Q: What is the target, and where does the binder sit on it?

A: It is a response regulatory domain-containing protein from Chloroflexota, possibly just one domain of it. The site spans helices and loops, with nonpolar side chains bordered by charged ones.

Q: The target sequence is: MTRTEKNKKKILLVEDEPIVGRLCTRILNAEGFEVDFVPDGRMAMRAVENTDYDLCVSDIRLPGLTGIELYERLKENKPELSLRMIFITGDTMNVNVRSFIQESGIPCLMKPFTPEKLVAAVKALLE

The starting design, a 64-residue minibinder, is: NPYRIEFRSPEERALYEQLLREARRMYRRRMPNDDYSDPETRRELDEFAAYWAQEKILQLRRAQ

Modelled complex:
């Protein structure tokens, strides 16, 4: 039996701002994670159909399928991944979004977040 | 540059420049093997710094 190299943990990043997506990808790659970056929730659903991810980082506000709707679909279709989600958000959340985050317990990073906070949040869920 | 903003005062510009320096230090700490003589690596550092500093200024404006 040949030695198998340990596979990197694979992260799905769902972010519609290209600069934020590139920055998060670079930060997480430097920590040894493999990152697939998609710009919206529908592409995220397609990605999870074709690849097994260890963790998902998603903006709450996405065009089309929102980050909350993405989470709800993952709960039904990919429940293990739904347990390893992190939301990213700007300063403004309406009452319904705040209530959802509070009730779900999903970790949430406020923009702008430090590279250290992003890495710590990911490691806490994967370790 | 999508992270350029118009400053409301010389004090705000000075804060922005301070935030850029802080952002660059934070980024470099997480990227110890980066070679900043490489233009793409330098561009990525500058993009982070501008993003961080602009978002911090906008956050502070909203809190006032």

How do they meet?

A: Every structure and every effect on binding here is computed, not measured. The binder's second helix lies against target Val20, Leu23 and the stretch from Pro112 to Pro115, with acidic side chains facing target Arg22 and Arg26. Its first helix reaches target Glu31, Glu116 and Val119.

Q: Following p.Met26Asn and p.Glu55Trp, how does the binder compare with the starting design?

A: It is predicted to bind far worse. Binder Met26 rests on target Thr114, and binder Glu55 on target Pro112. The mutant cannot be placed reliably, so either the lost nonpolar contact or the added bulk could be responsible.

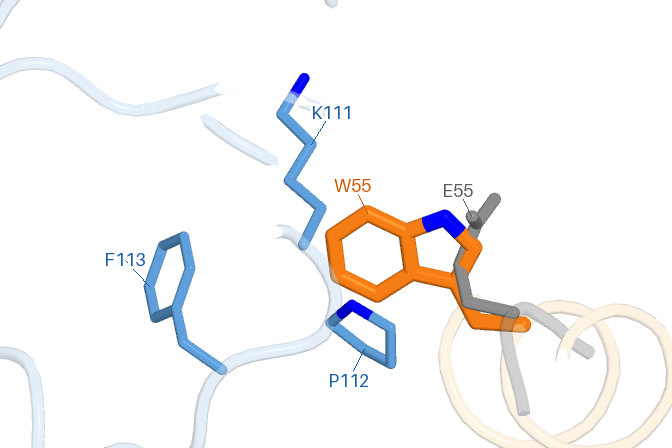
Position 55 in p.Glu55Trp beside target Lys111, Pro112 and Phe113, with the old side chain gray, the new one orange and target residues blue. These views use one predicted model apiece and draw its polar contacts as dashes; only those that persist from model to model count as bonds in the text.

Q: Quick check on p.Tyr51Trp with p.Trp52Phe: gain, loss, or wash?

A: A large predicted gain, making this the best design so far. On the binder's second helix, Trp51 keeps tyrosine's contacts with target Val20, Leu23 and Pro112 and adds Lys111 and Phe113. Binder Phe52 still covers target Pro112 to Thr114. The larger ring may fit better at 51, though this pair alone cannot assign credit.

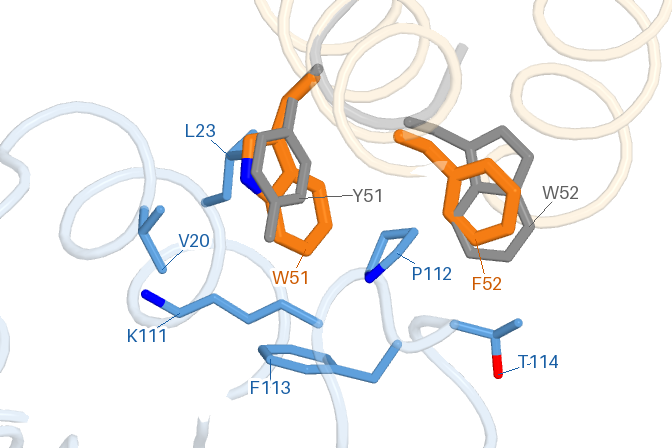
Substitutions p.Tyr51Trp and p.Trp52Phe with target Val20, Leu23 and Lys111 to Thr114.

Q: Would p.Tyr27Arg, p.Glu47Asp and p.Gln59His together be a gain or a loss?

A: A large predicted loss, with no dependable bound structure. Binder Tyr27 and Gln59 only graze the target, whereas Glu47 pairs with target Arg22 and Arg26. A shorter acid might reach them poorly, and a new arginine near target Arg26 might be repelled.

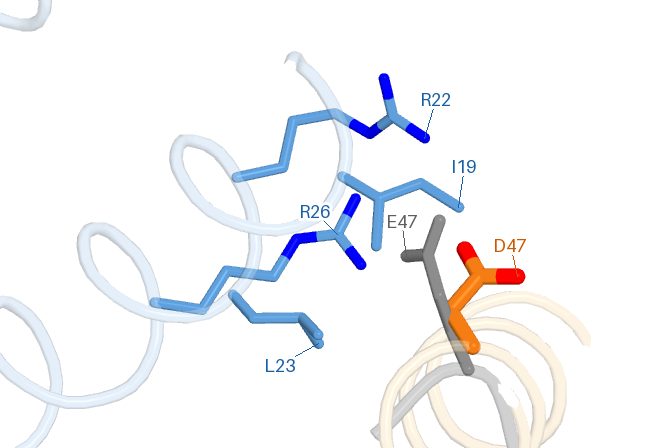
Substitution p.Glu47Asp with target Ile19, Arg22, Leu23 and Arg26.

Q: Is p.Phe52Trp likely to strengthen binding?

A: No, it is predicted to weaken it, so Phe52 stays. Both rings contact target Pro112 to Thr114, but with tryptophan, binder Glu47 loses target Ile19, Leu23 and Arg26. The smaller ring perhaps lets the helix settle better when Trp51 is next door.

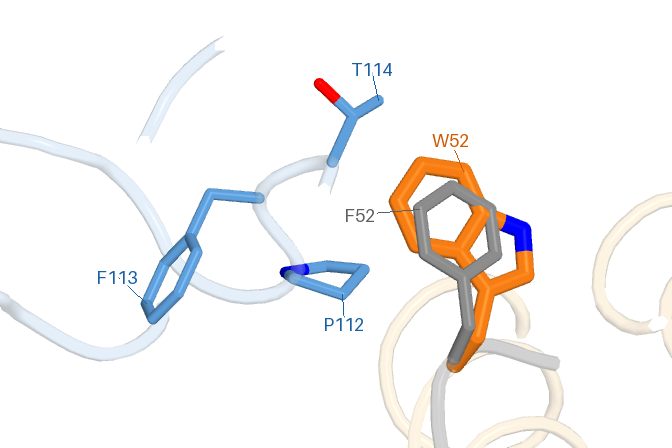
Substitution p.Phe52Trp against target Pro112, Phe113 and Thr114.

Q: After p.Arg29Asn, p.Glu44Lys and p.Lys56Ile, how does the mutant compare with the best design so far?

A: Its computed binding is far worse, and its placement uncertain. Beforehand, binder Arg29 skims target Glu116, binder Lys56 touches target Pro112, and binder Glu44 lies against target Arg26. Putting lysine beside that arginine is a plausible cause, though not an isolated one.

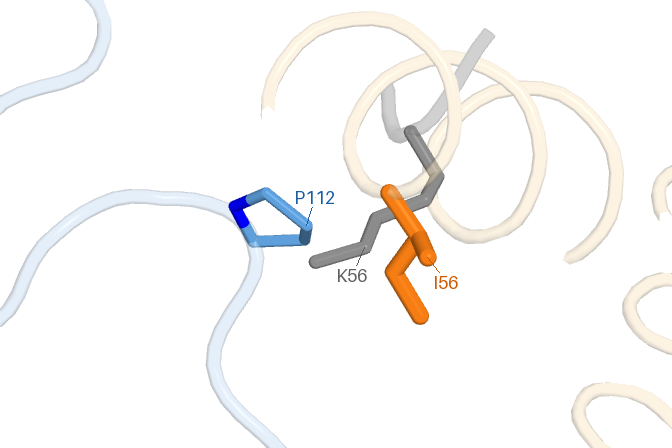
Substitution p.Lys56Ile beside target Pro112.

Q: What about p.Pro2Ser, p.Tyr3Asp and p.Phe52Leu: gain, loss, or wash?

A: A heavy predicted loss. In the binder's opening loop, Tyr3 leans on target Ile19, which Pro2 just brushes. The mutant gives up aromatic rings both there and against target Pro112 to Thr114. That may cost packing, but no trustworthy arrangement emerges to show it.

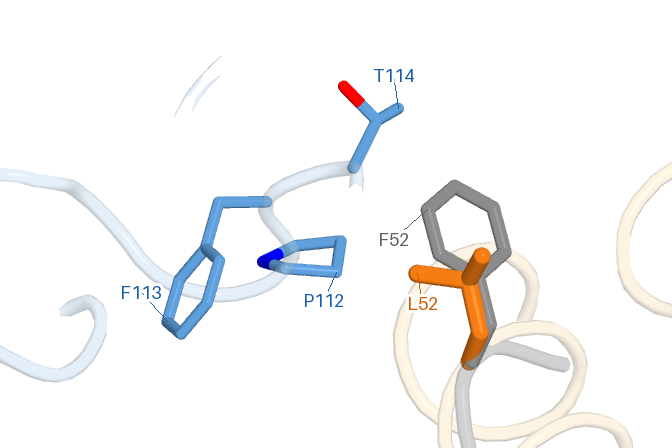
Substitution p.Phe52Leu with target Pro112, Phe113 and Thr114.

Q: Would p.Met31Asn with p.Gln59Tyr help or hurt?

A: It is expected to hurt badly. Binder Met31, in the loop after the first helix, covers target Ile27 and Ala30, a nonpolar patch that asparagine probably suits poorly. Binder Gln59 has little contact to lose. The mutant's own contacts are too uncertain to read.

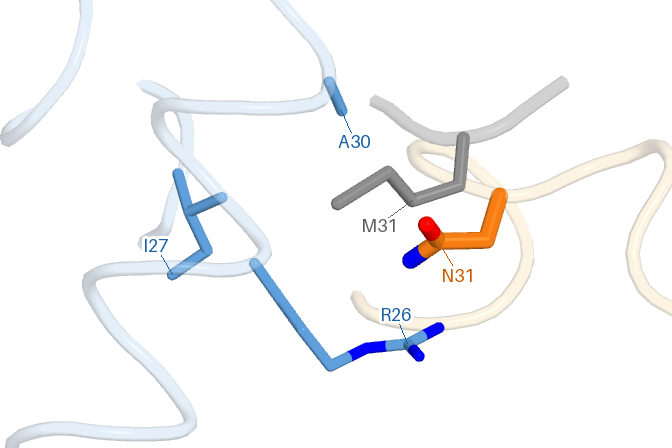
Substitution p.Met31Asn near target Arg26, Ile27 and Ala30.

Q: Are p.Arg30Glu and p.Trp51Leu likely to strengthen binding?

A: No, predicted binding is far weaker, with no reliable placement. Binder Arg30 forms a salt bridge with target Glu31 and touches Glu116, so glutamate there would presumably be repelled. Leucine also offers less surface than tryptophan between target Val20 and Pro112.

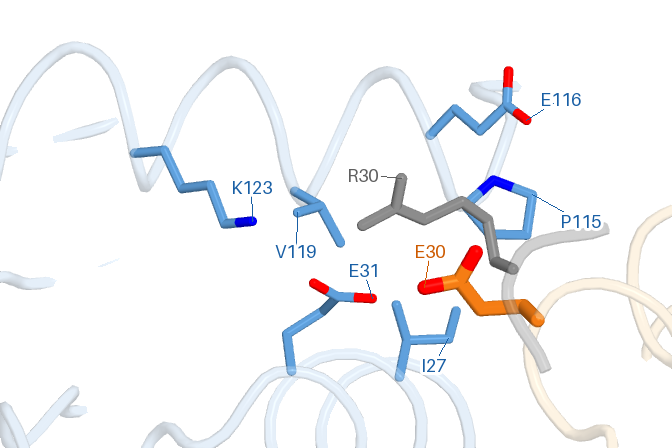
Substitution p.Arg30Glu among target Glu31, Pro115, Glu116, Val119 and Lys123.

Q: How does the binder compare after p.Met26Gly, p.Glu44Gln and p.Glu47Tyr?

A: Far worse in the prediction, which leaves its position unresolved. The acids at 44 and 47 no longer face target Arg22 and Arg26, while glycine removes the side chain touching target Thr114 and may loosen the first helix. Any of these could contribute.

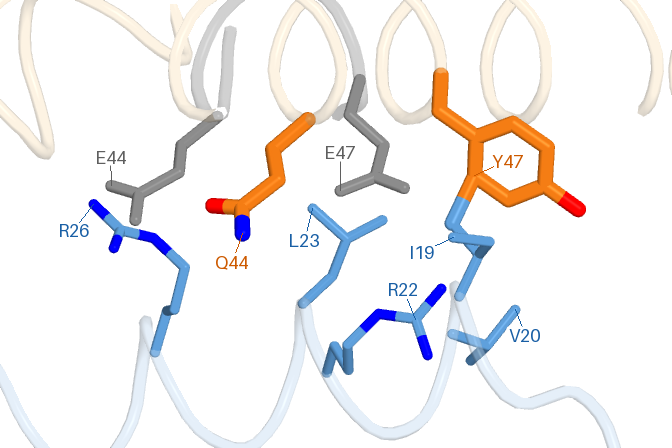
Substitutions p.Glu47Tyr and p.Glu44Gln with target Ile19, Arg22, Leu23 and Arg26.

Q: Gain, loss, or wash for p.Arg30Met with p.Glu44Arg?

A: A large computed loss, again without a credible bound structure. Methionine cannot keep the salt bridge to target Glu31, and arginine at 44 would face target Arg26. As with lysine there, charge repulsion is a reasonable suspicion.

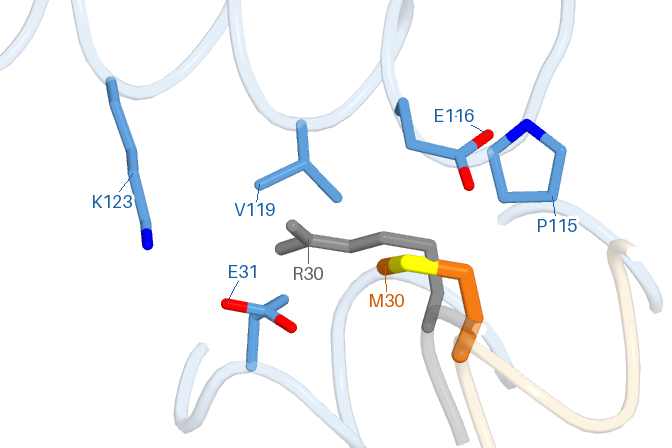
Substitution p.Arg30Met with target Glu31, Pro115, Glu116 and Val119.

Q: Would p.Glu44Asp with p.Glu47Leu be a gain or a loss?

A: A predicted gain, and both are carried forward. Binder Asp44 takes over the salt bridges to target Arg22 and Arg26 from position 47, where leucine keeps the contact with target Ile19. Binder Asp34 also regains target Arg26. The pair seems to divide the work, one handling charge and the other nonpolar packing.

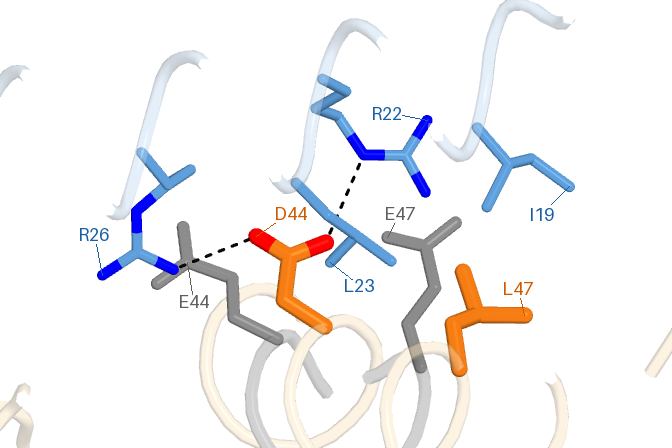
Substitutions p.Glu47Leu and p.Glu44Asp beside target Ile19, Arg22, Leu23 and Arg26.

Q: Is p.Met31Phe likely to improve binding?

A: No, it weakens modelled binding greatly. The ring keeps target Ala30 and trades Arg26 for Ile27. Meanwhile, binder Tyr27 loses target Ile27, and binder Phe52 loses target Phe113 and Thr114. A rigid ring may shift the binder where flexible methionine adapts.

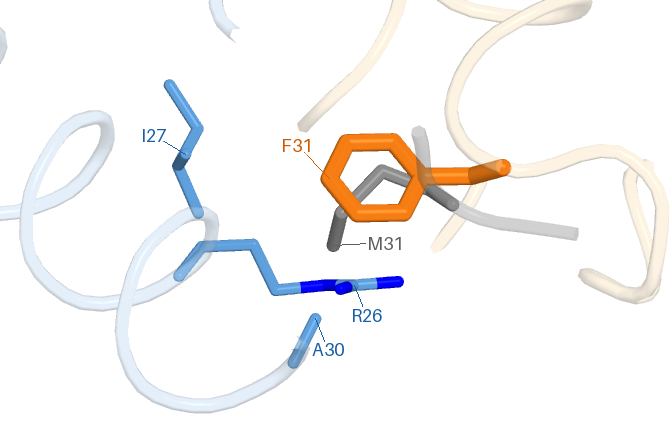
Substitution p.Met31Phe with target Arg26, Ile27 and Ala30.

Q: Following p.Leu47His and p.Gln59Tyr, how does the mutant compare?

A: It is predicted to bind comparably, and neither is kept. Histidine touches target Ile19 as leucine does. Position 59 exchanges a hydrogen bond to the backbone of target Lys111 for contact with target Asp91, possibly an even trade.

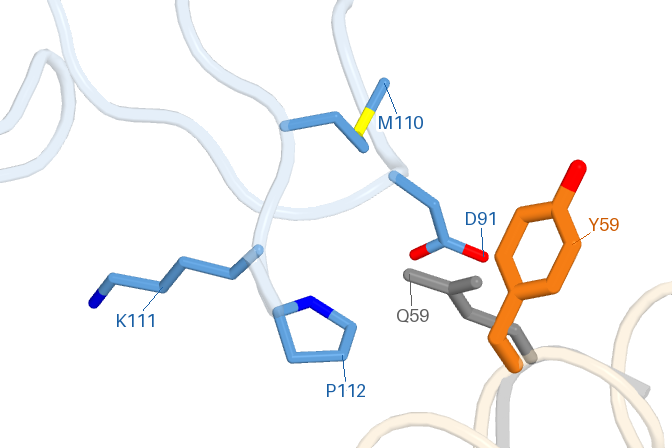
Substitution p.Gln59Tyr near target Asp91, Met110, Lys111 and Pro112.

Q: Quick check on p.Tyr27Trp: gain, loss, or wash?

A: A computed gain, and it joins the best design so far. Tyrosine on the first helix rests on target Ile27, while tryptophan spans Leu23, Arg26 and Ile27. Binder Met31 also recovers target Ile27. The broader ring probably covers this face of the target helix more fully.

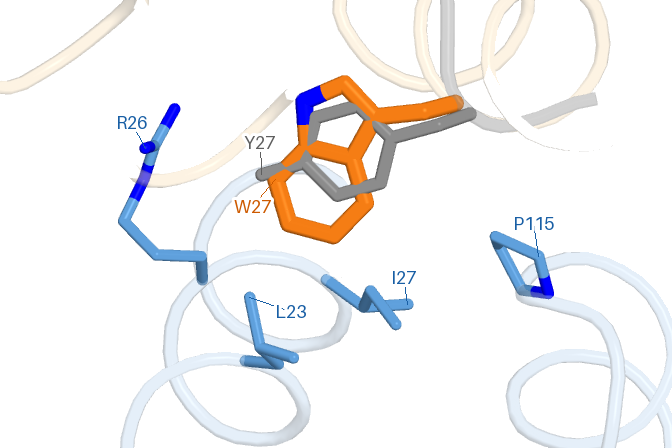
Substitution p.Tyr27Trp with target Leu23, Arg26, Ile27 and Pro115.

Q: Would p.Trp27Asn, p.Arg30Asn and p.Leu47Met be a gain or a loss?

A: A large predicted loss. Binder Asn27 holds none of tryptophan's contacts. Binder Asn30 gives up target Glu31 and Val119 but hydrogen-bonds to Glu116, and binder Met47 still touches target Ile19. The missing ring is a likely cause, though the substitutions are not separated here.

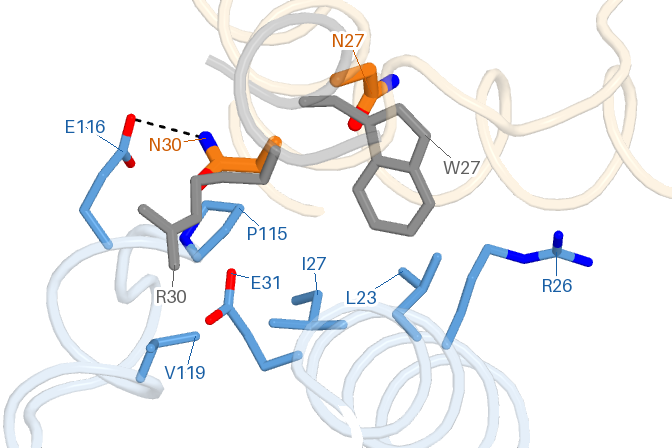
Substitutions p.Arg30Asn and p.Trp27Asn with target Leu23, Ile27, Glu31 and Glu116.

Q: Is p.Phe48Glu likely to strengthen binding?

A: No, it is expected to weaken it sharply. Binder Phe48, on the second helix, sits against target Leu23 and Pro115. Glutamate gains target Ile19 and a salt bridge to Arg26 but loses Pro115. The bridge probably cannot repay the cost of putting a charge in nonpolar surroundings.

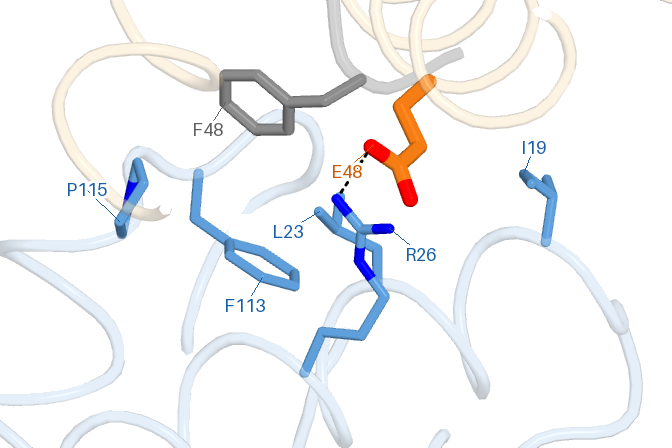
Substitution p.Phe48Glu among target Ile19, Leu23, Arg26 and Pro115.

Q: With p.Arg30Asn and p.Glu55Tyr, how does the binder compare?

A: Predicted binding is about the same, so neither is adopted. Binder Asn30 loses target Glu31 and Val119 while keeping Pro115. Binder Tyr55 stays on target Pro112, adding Lys111 and a hydrogen bond to Glu17. The effects may cancel, or both may be small.

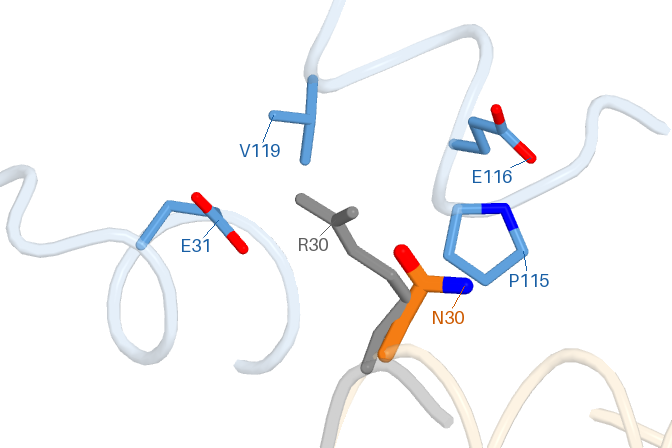
Substitution p.Arg30Asn beside target Glu31, Pro115, Glu116 and Val119.

Q: And p.Tyr16Trp, p.Arg30Gln and p.Lys56Thr: gain, loss, or wash?

A: A predicted gain, and all are kept. Binder Gln30 replaces the salt bridge to target Glu31 with a hydrogen bond, retains Pro115 and Val119, and removes a positive charge near target Lys123, which may ease repulsion. Binder position 16 has no stable target contact either way, and Thr56 only grazes target Pro112. No single substitution can take the credit.

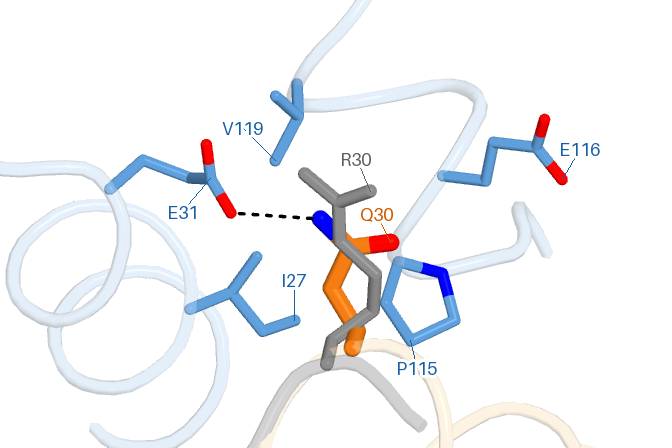
Substitution p.Arg30Gln with target Glu31, Pro115, Glu116 and Val119.

Q: Which design is best overall?

A: That last mutant, which has a confidently modelled interface and is predicted to bind far better than the start. It carries p.Tyr16Trp, p.Tyr27Trp, p.Arg30Gln, p.Glu44Asp, p.Glu47Leu, p.Tyr51Trp, p.Trp52Phe and p.Lys56Thr.

Its sequence is: NPYRIEFRSPEERALWEQLLREARRMWRRQMPNDDYSDPETRRDLDLFAAWFAQETILQLRRAQ

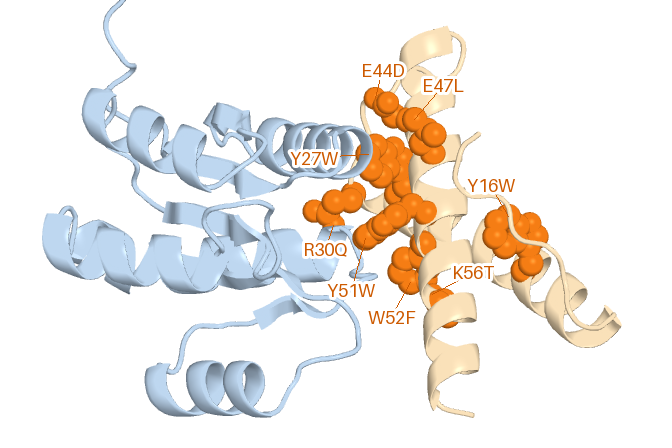
The whole final complex, with the target pale blue, the binder pale orange and side chains that differ from the start as orange spheres.

Q: So what does this target want from a binder?

A: The predictions favor an aromatic core: binder Trp27 over target Leu23 and Ile27, binder Phe48 between target Leu23 and Pro115, and binder Trp51 and Phe52 along the target loop from Lys111 to Thr114. Beside it, they favor acids facing the target arginines, with binder Asp44 reaching Arg22 and Arg26, and a flexible methionine at binder position 31.

The edges look more tolerant. Binder position 47 can be uncharged against target Ile19 when Asp44 supplies the salt bridges, and position 30 can be neutral and polar near target Glu31. Tyrosine at 55 or 59 appears in mutants with little predicted change.

The predictions argue against glutamate at binder position 48, phenylalanine at 31, and tryptophan at 52 beside Trp51. Less certainly, because these come with other substitutions, they disfavor a positive charge at 44, an acid at 30, and losing the rings at 27, 51 or 52.